A minibinder against the histidine triad nucleotide-binding protein of Clostridiaceae bacterium

The binder covers a surface of the Clostridiaceae bacterium histidine triad nucleotide-binding protein where nonpolar side chains from a short helix and a strand meet loops of mixed polar and nonpolar character. It is 67 residues long and faces this surface with its first and third helices. All structures and effects on binding described here are computed estimates, untested by experiment.

Target sequence: MKTKEDCIFCKISSGDIPSKFVWSNEDVIAFHDMNPQAPVHVLLVPRHHSDNILDLAAEEEGRQVFSQLLAAVPRVADALGVSESGFRLIINTGKGGGQSVMHLHIHLVAGEGLSESIV

Starting binder sequence: GNYSEKEAIEAFEEMKRLVDNPKSKEEMRAFLERYKEIKEELKNNPKLHPLIYAFEKLKEKLKKLLQ

Folding the sequences together gives this model.
């Protein structure tokens, strides 16, 4: 498993920085965004460090890591109670895509008032 | 100027050391005052938002030690 020493998400994954997980397993952690943009706003974060989706896609292990994220989605949605009502998954990539933490993560946003507009 | 991820992690580890091995109540009170500024840095920098929960847990422990 690849990690990066000065990465906040790596330290949350290891437990060096405590966080309250909505759900977790050996491969993925999920926790609430502390500045939510919707009534439900959770981050799904692979324990494996890559800076973004492009870097992950270039790695030999990249498809396996992304498959672990995919498998986590229904578990996190069930824990949040949004499987039937629906949610949006967003991956921000790079500064131009609004990525602020350089550790690949998926935003899960849900709740009343999400519009059909993407931006 | 702005806190880097490294600077924020170092501040967290400093606070954790104080909570884990307290030396004096005066040091603990001084850190609680400094924490007001740290909290503003965390709030104003979205990449540091994940640290807010962790710092708040340490603040609660520090306050408990001072009671």
């Amino acid at each position: 498993m690849k990690t990066k020493e000065d990465c906040i998400f790596c330290k949350i994954s290891s437990g060096d920085i405590p966080s309250k997980f909505v759900w977790s397993n050996e491969d993925v952690i999920a926790f609430h965004d502390m500045n939510p943009q919707a009534p439900v706003h959770v981050l799904l974060v692979p324990r494996h460090h890559s800076d973004n989706i492009l870097d992950l896609a270039a790695e030999e292990e990249g498809r396996q890591v992304f498959s672990q994220l995919l498998a986590a989605v229904p578990r996190v949605a069930d824990a949040l109670g949004v499987s039937e009502s629906g949610f949006r998954l967003i991956i921000n990539t790079g500064k131009g895509g609004g990525q602020s933490v350089m550790h690949l993560h998926i935003h899960l946003v849900a709740g009343e008032g999400l519009s059909e507009s993407i931006v | 100027g702005n806190y880097s991820e490294k600077e924020a992690i170092e501040a967290f580890e400093e606070m954790k050391r104080l909570v884990d091995n307290p030396k004096s109540k005066e040091e603990m009170r001084a850190f609680l005052e400094r924490y007001k500024e740290i909290k503003e840095e965390l709030k104003n920098n979205p990449k540091l938002h994940p640290l807010i929960y962790a710092f708040e847990k340490l603040k609660e422990k520090l306050k408990k030690l001072l009671q």

Each variant is made from, and compared with, the best design so far, called the incumbent.

The first variant changes I to A at position 9, where the helix 1 isoleucine rests against target D6, I8 and K11. If tested, it should come out far behind the incumbent. The model finds no reliable placement for the binder, which suggests that alanine removes nonpolar bulk needed to seat helix 1.

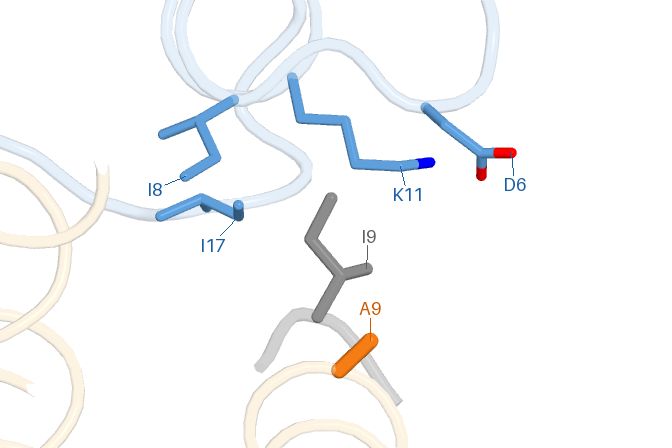
I to A at position 9, overlaid on the earlier pose, with the old side chain gray, the new one orange, and target D6, I8, K11 and I17 blue. These views use one predicted model apiece and draw its polar contacts as dashes; the description keeps to bonds found in a majority of the models.

Also on helix 1, E to L at position 5 replaces a glutamate lying against target I8. With this mutation, predicted affinity falls steeply. The docking becomes uncertain; although leucine might seem a natural partner for isoleucine, the glutamate's polar end probably matters.

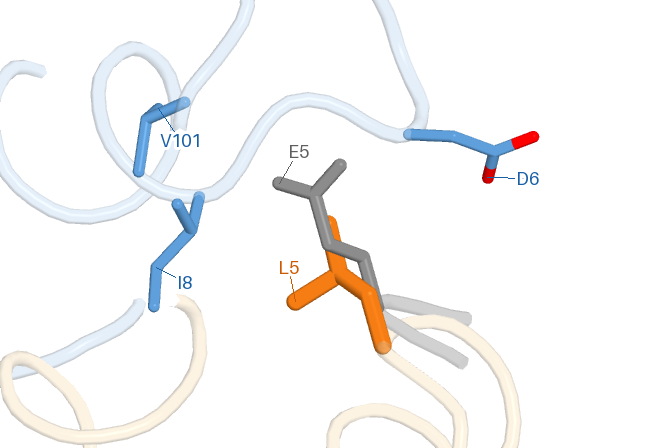
E to L at position 5, with target D6, I8 and V101.

On helix 3, A to D at position 54 alters a residue touching target P18. Modeled affinity is much lower than the incumbent's. No convincing complex emerges, plausibly because a larger, charged group is costly to bury against the proline ring.

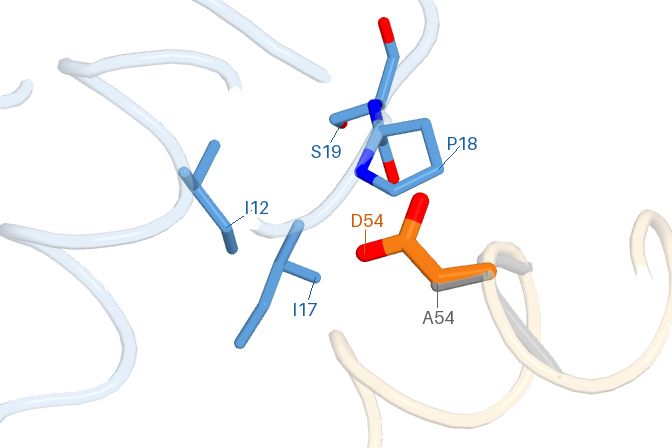
A to D at position 54, overlaid on the earlier pose, with target I12, I17, P18 and S19.

E to Q at position 5 turns the carboxylate beside target I8 into an amide. This is predicted to make binding weaker, and the binder's placement is unresolved. Since glutamine keeps nearly the same shape, the charge or hydrogen-bond accepting ability of glutamate seems important.

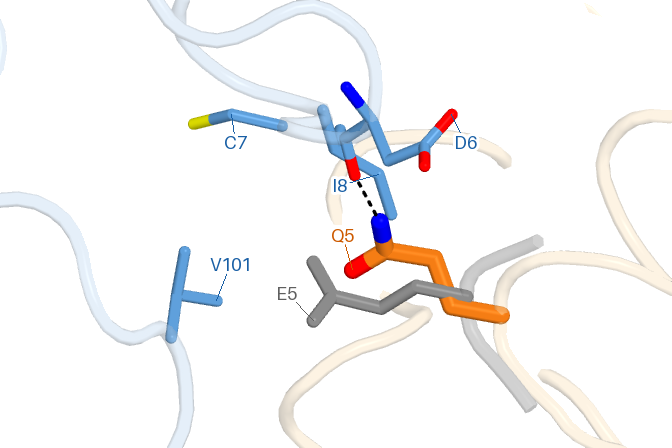
E to Q at position 5, with target D6, C7, I8 and V101.

The next variant pairs E to Q at position 13 with K to T at position 47. The glutamate, on helix 1, grazes target K11, while the lysine, on helix 3, lies against target S100. In terms of predicted binding, the pair is a step backward. There is no dependable structure to interpret, and neither mutation can be singled out.

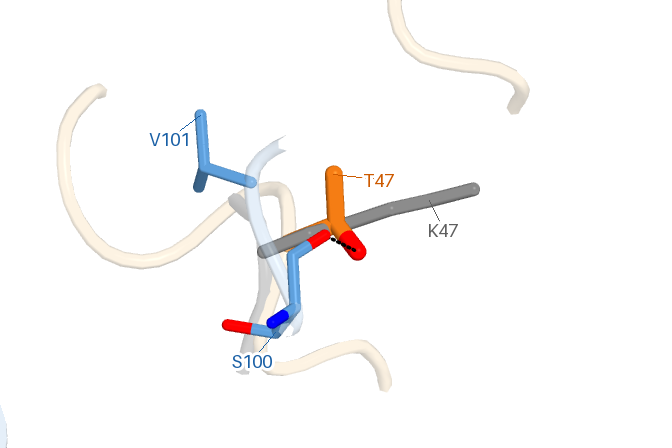
K to T at position 47, with target S100 and V101.

P to A at position 50 replaces a helix 3 proline in contact with target F9. Of the two designs, the better predicted binder is by far the variant, which becomes the incumbent. A50 still meets target F9, so the contacts do not explain the gain. Alanine may let the helix settle more favorably by restoring the backbone amide hydrogen that proline lacks.

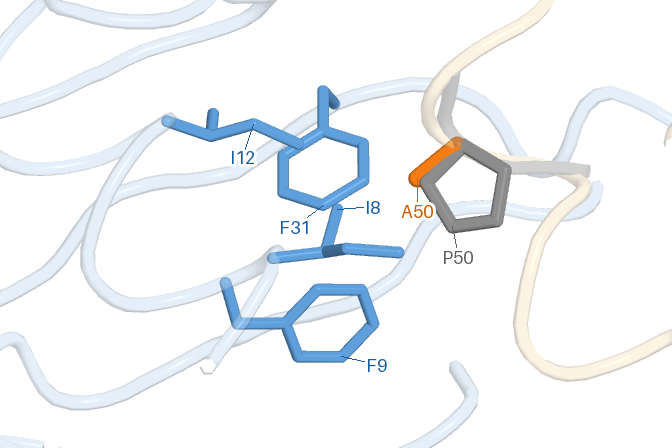
P to A at position 50, with target I8, F9, I12 and F31.

A to F at position 54 puts an aromatic ring in place of the methyl group against target P18. In a test, this variant should trail the incumbent badly. The model cannot dock it with confidence, probably because the ring has too little room.

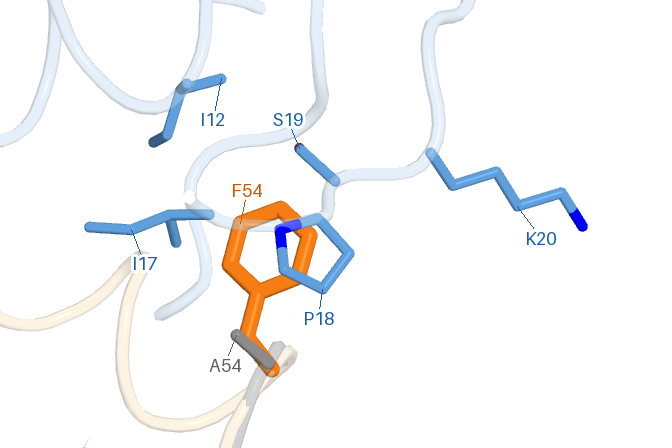
A to F at position 54, overlaid on the earlier pose, with target I12 and I17 through K20.

E to F at position 13 replaces the glutamate that only brushes target K11. With this change, affinity is expected to increase, and the mutation is carried forward. F13 lies against target D16 and I17, so the ring likely extends the buried surface onto that loop, while also removing a negative charge near the aspartate.

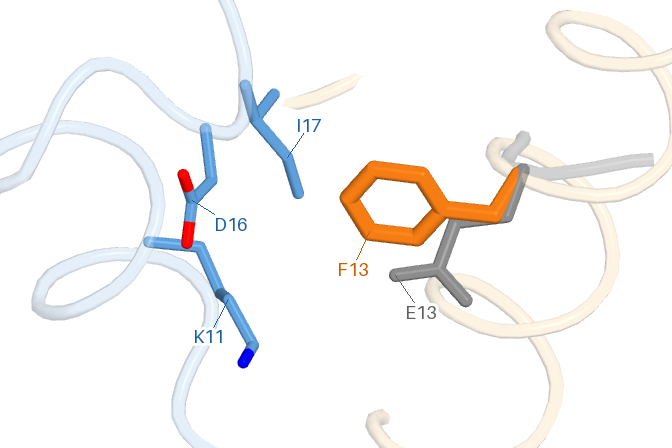
E to F at position 13, with target K11, D16 and I17.

A to Y at position 50 enlarges the side chain facing target F9. Computed affinity is far lower than the incumbent's. No well-defined complex results, suggesting that tyrosine overfills the space.

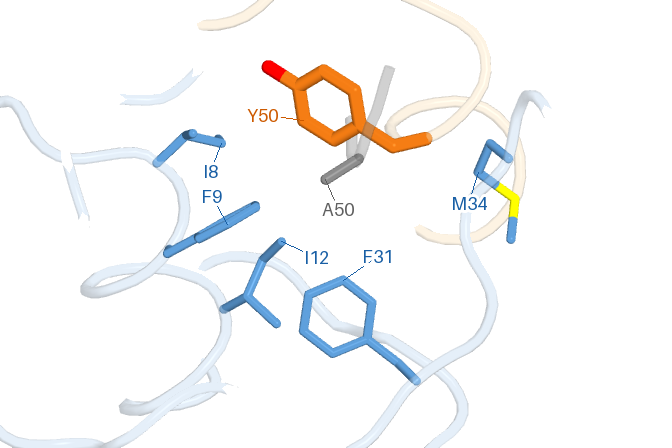
A to Y at position 50, with target I8, F9, I12, F31 and M34.

Another variant combines F to I at position 13 with H to Y at position 49. The phenylalanine covers target D16 and I17, and the helix 3 histidine touches target N35. Together the mutations make modeled binding much weaker. Y49 stays against target N35 and adds a hydrogen bond to it, but I13 has no lasting contact. Binder K6 and I9 also leave target D6, and binder E5 loses the hydrogen bond it makes to the target I8 backbone in the incumbent. A loosened helix 1 may outweigh the new bond, though the mutations' separate effects are unknown.

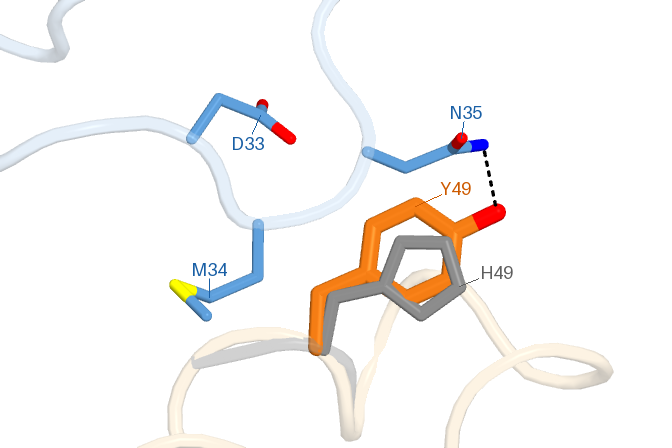
H to Y at position 49, with target D33, M34 and N35.

Y to W at position 53 enlarges a helix 3 ring that, in the incumbent, spans target P18, S19, K20 and M34. For predicted binding, this is a large step backward. W53 keeps the same partners, so local contacts offer no explanation. Binder E5 loses its hydrogen bond to target I8, hinting that the larger ring shifts the binder.

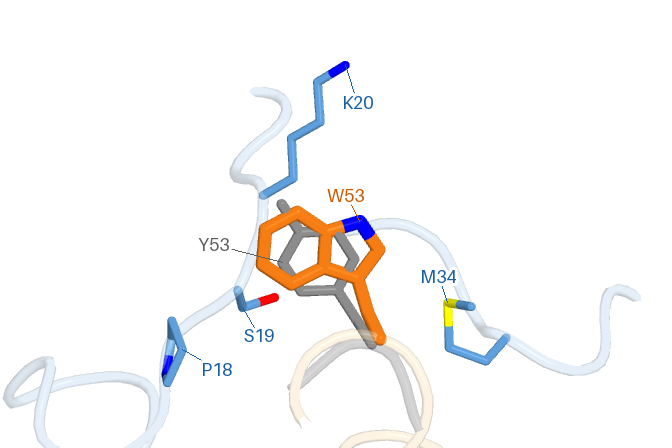
Y to W at position 53, with target P18, S19, K20 and M34.

A to I at position 54 swaps the alanine beside target P18 for a branched, nonpolar residue. Of the two designs, the incumbent is expected to bind far better. The variant has no trustworthy docked arrangement, consistent with crowding against the target loop.

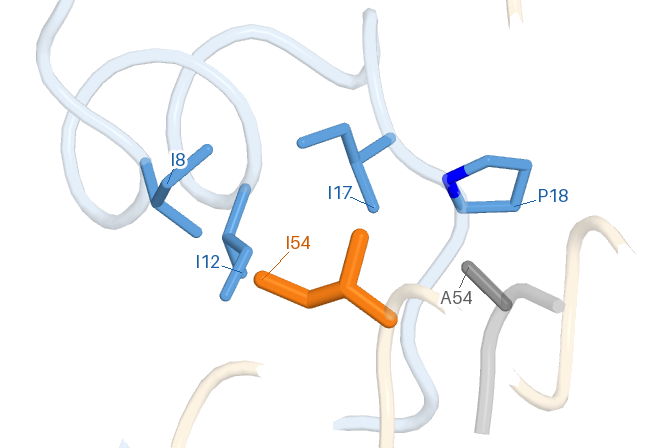
A to I at position 54, with target I8, I12, I17 and P18.

K to V at position 47 shortens the side chain lying against target S100. If tested, the variant should finish behind the incumbent. V47 still touches that serine, leaving the loss unexplained by contacts; lysine's reach or charge may suit this site better.

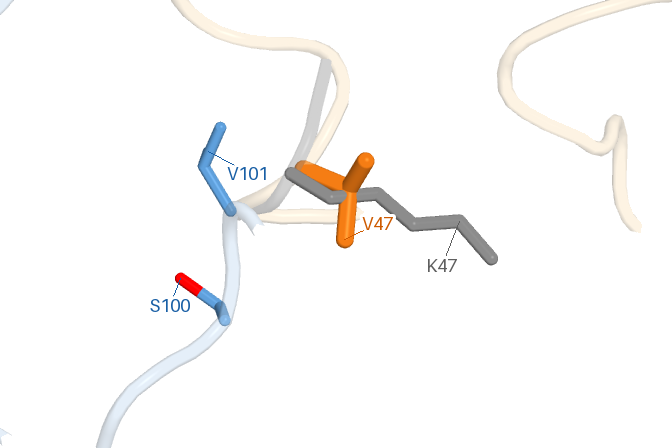
K to V at position 47, with target S100 and V101.

A to L at position 54 exchanges the alanine on target P18 for a longer residue that also favors helices. Affinity is then predicted to decrease sharply. The binder finds no secure placement, pointing to size rather than helix preference as the difficulty.

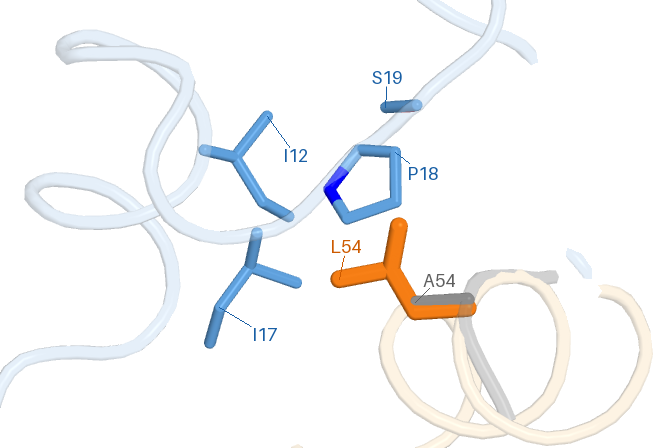
A to L at position 54, overlaid on the earlier pose, with target I12, I17, P18 and S19.

A to G at position 54 comes together with L to Y at position 58. The alanine contacts target P18, whereas the leucine, a turn further along helix 3, has no persistent target partner. Computed affinity is higher than the incumbent's, and both mutations are kept. G54 only skims target P18, but binder Y58 and K57 now rest on it, and binder A50 also reaches target F31. Glycine may allow a closer approach while tyrosine covers the proline, although neither is examined alone.

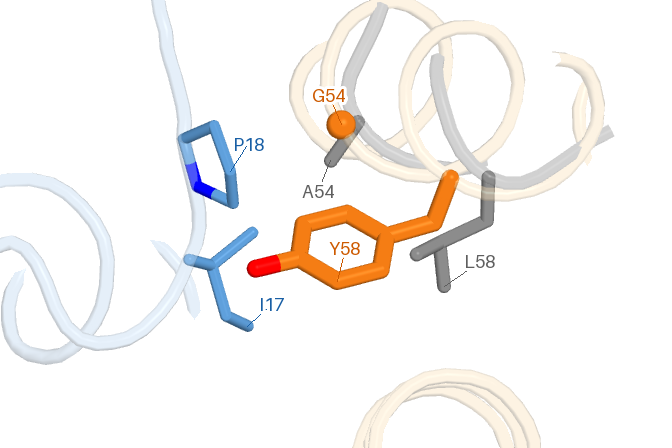
A to G at position 54 and L to Y at position 58, with target I17 and P18.

L to F at position 48 changes a helix 3 residue that lightly touches target I8. The mutation makes predicted binding weaker. F48 sits more fully on that isoleucine, and binder Y53 picks up target M34. However, binder F13 trades target I17 for K11, binder I9 loses target K11, and binder A50 loses target F9. The local gain apparently disturbs better packing elsewhere.

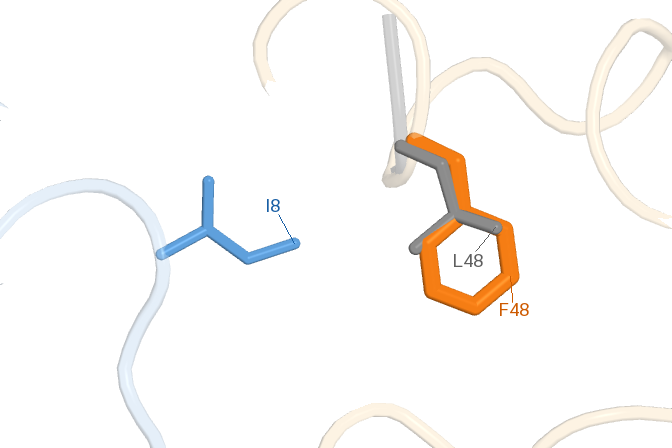
L to F at position 48, with target I8.

A to V at position 50 adds modest bulk where alanine meets target F9 and F31. In terms of modeled binding, it is neither a gain nor a loss, and the incumbent stays. V50 contacts target I12 and F31. Binder I9 gains target C7, binder F13 moves from target I17 to K11, and the binder P46 backbone hydrogen-bonds to target N35. Meanwhile binder H49 and I52 lose target N35 and M34, respectively. These changes seem to cancel.

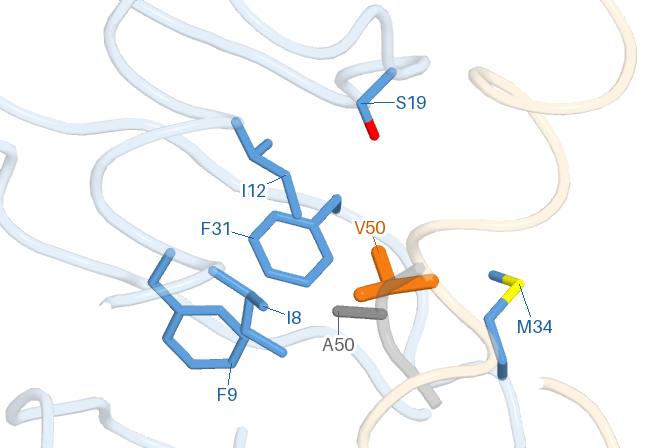
A to V at position 50, with target I8, F9, I12, S19, F31 and M34.

The best design overall carries E to F at position 13, P to A at position 50, A to G at position 54 and L to Y at position 58. It is predicted to bind far better than the start, with a confidently modeled interface.

Final binder sequence: GNYSEKEAIEAFFEMKRLVDNPKSKEEMRAFLERYKEIKEELKNNPKLHALIYGFEKYKEKLKKLLQ

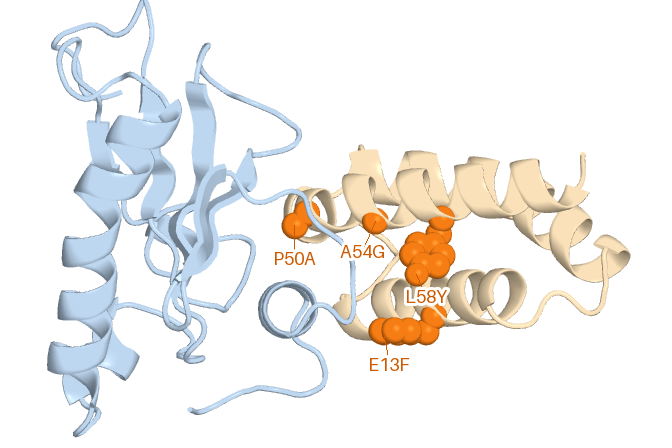
The final complex, with the target pale blue, the binder pale orange, and side chains that differ from the start as orange spheres.

On helix 1, the predictions favor glutamate at position 5 to hydrogen-bond with the target I8 backbone, a substantial nonpolar residue at 9 against target D6, I8 and K11, and phenylalanine at 13 over target D16 and I17. On helix 3, they favor lysine at 47 by target S100, alanine or valine at 50 near target F31, tyrosine at 53 along target P18 to K20, and glycine at 54 paired with tyrosine at 58 around target P18. Binder K6, F12, H49, L51, I52 and K57 complete the interface, though none is varied alone. The predictions argue against leucine or glutamine at 5, alanine at 9, valine at 47, phenylalanine at 48, proline or tyrosine at 50, tryptophan at 53 and, most consistently, side chains larger than alanine at 54.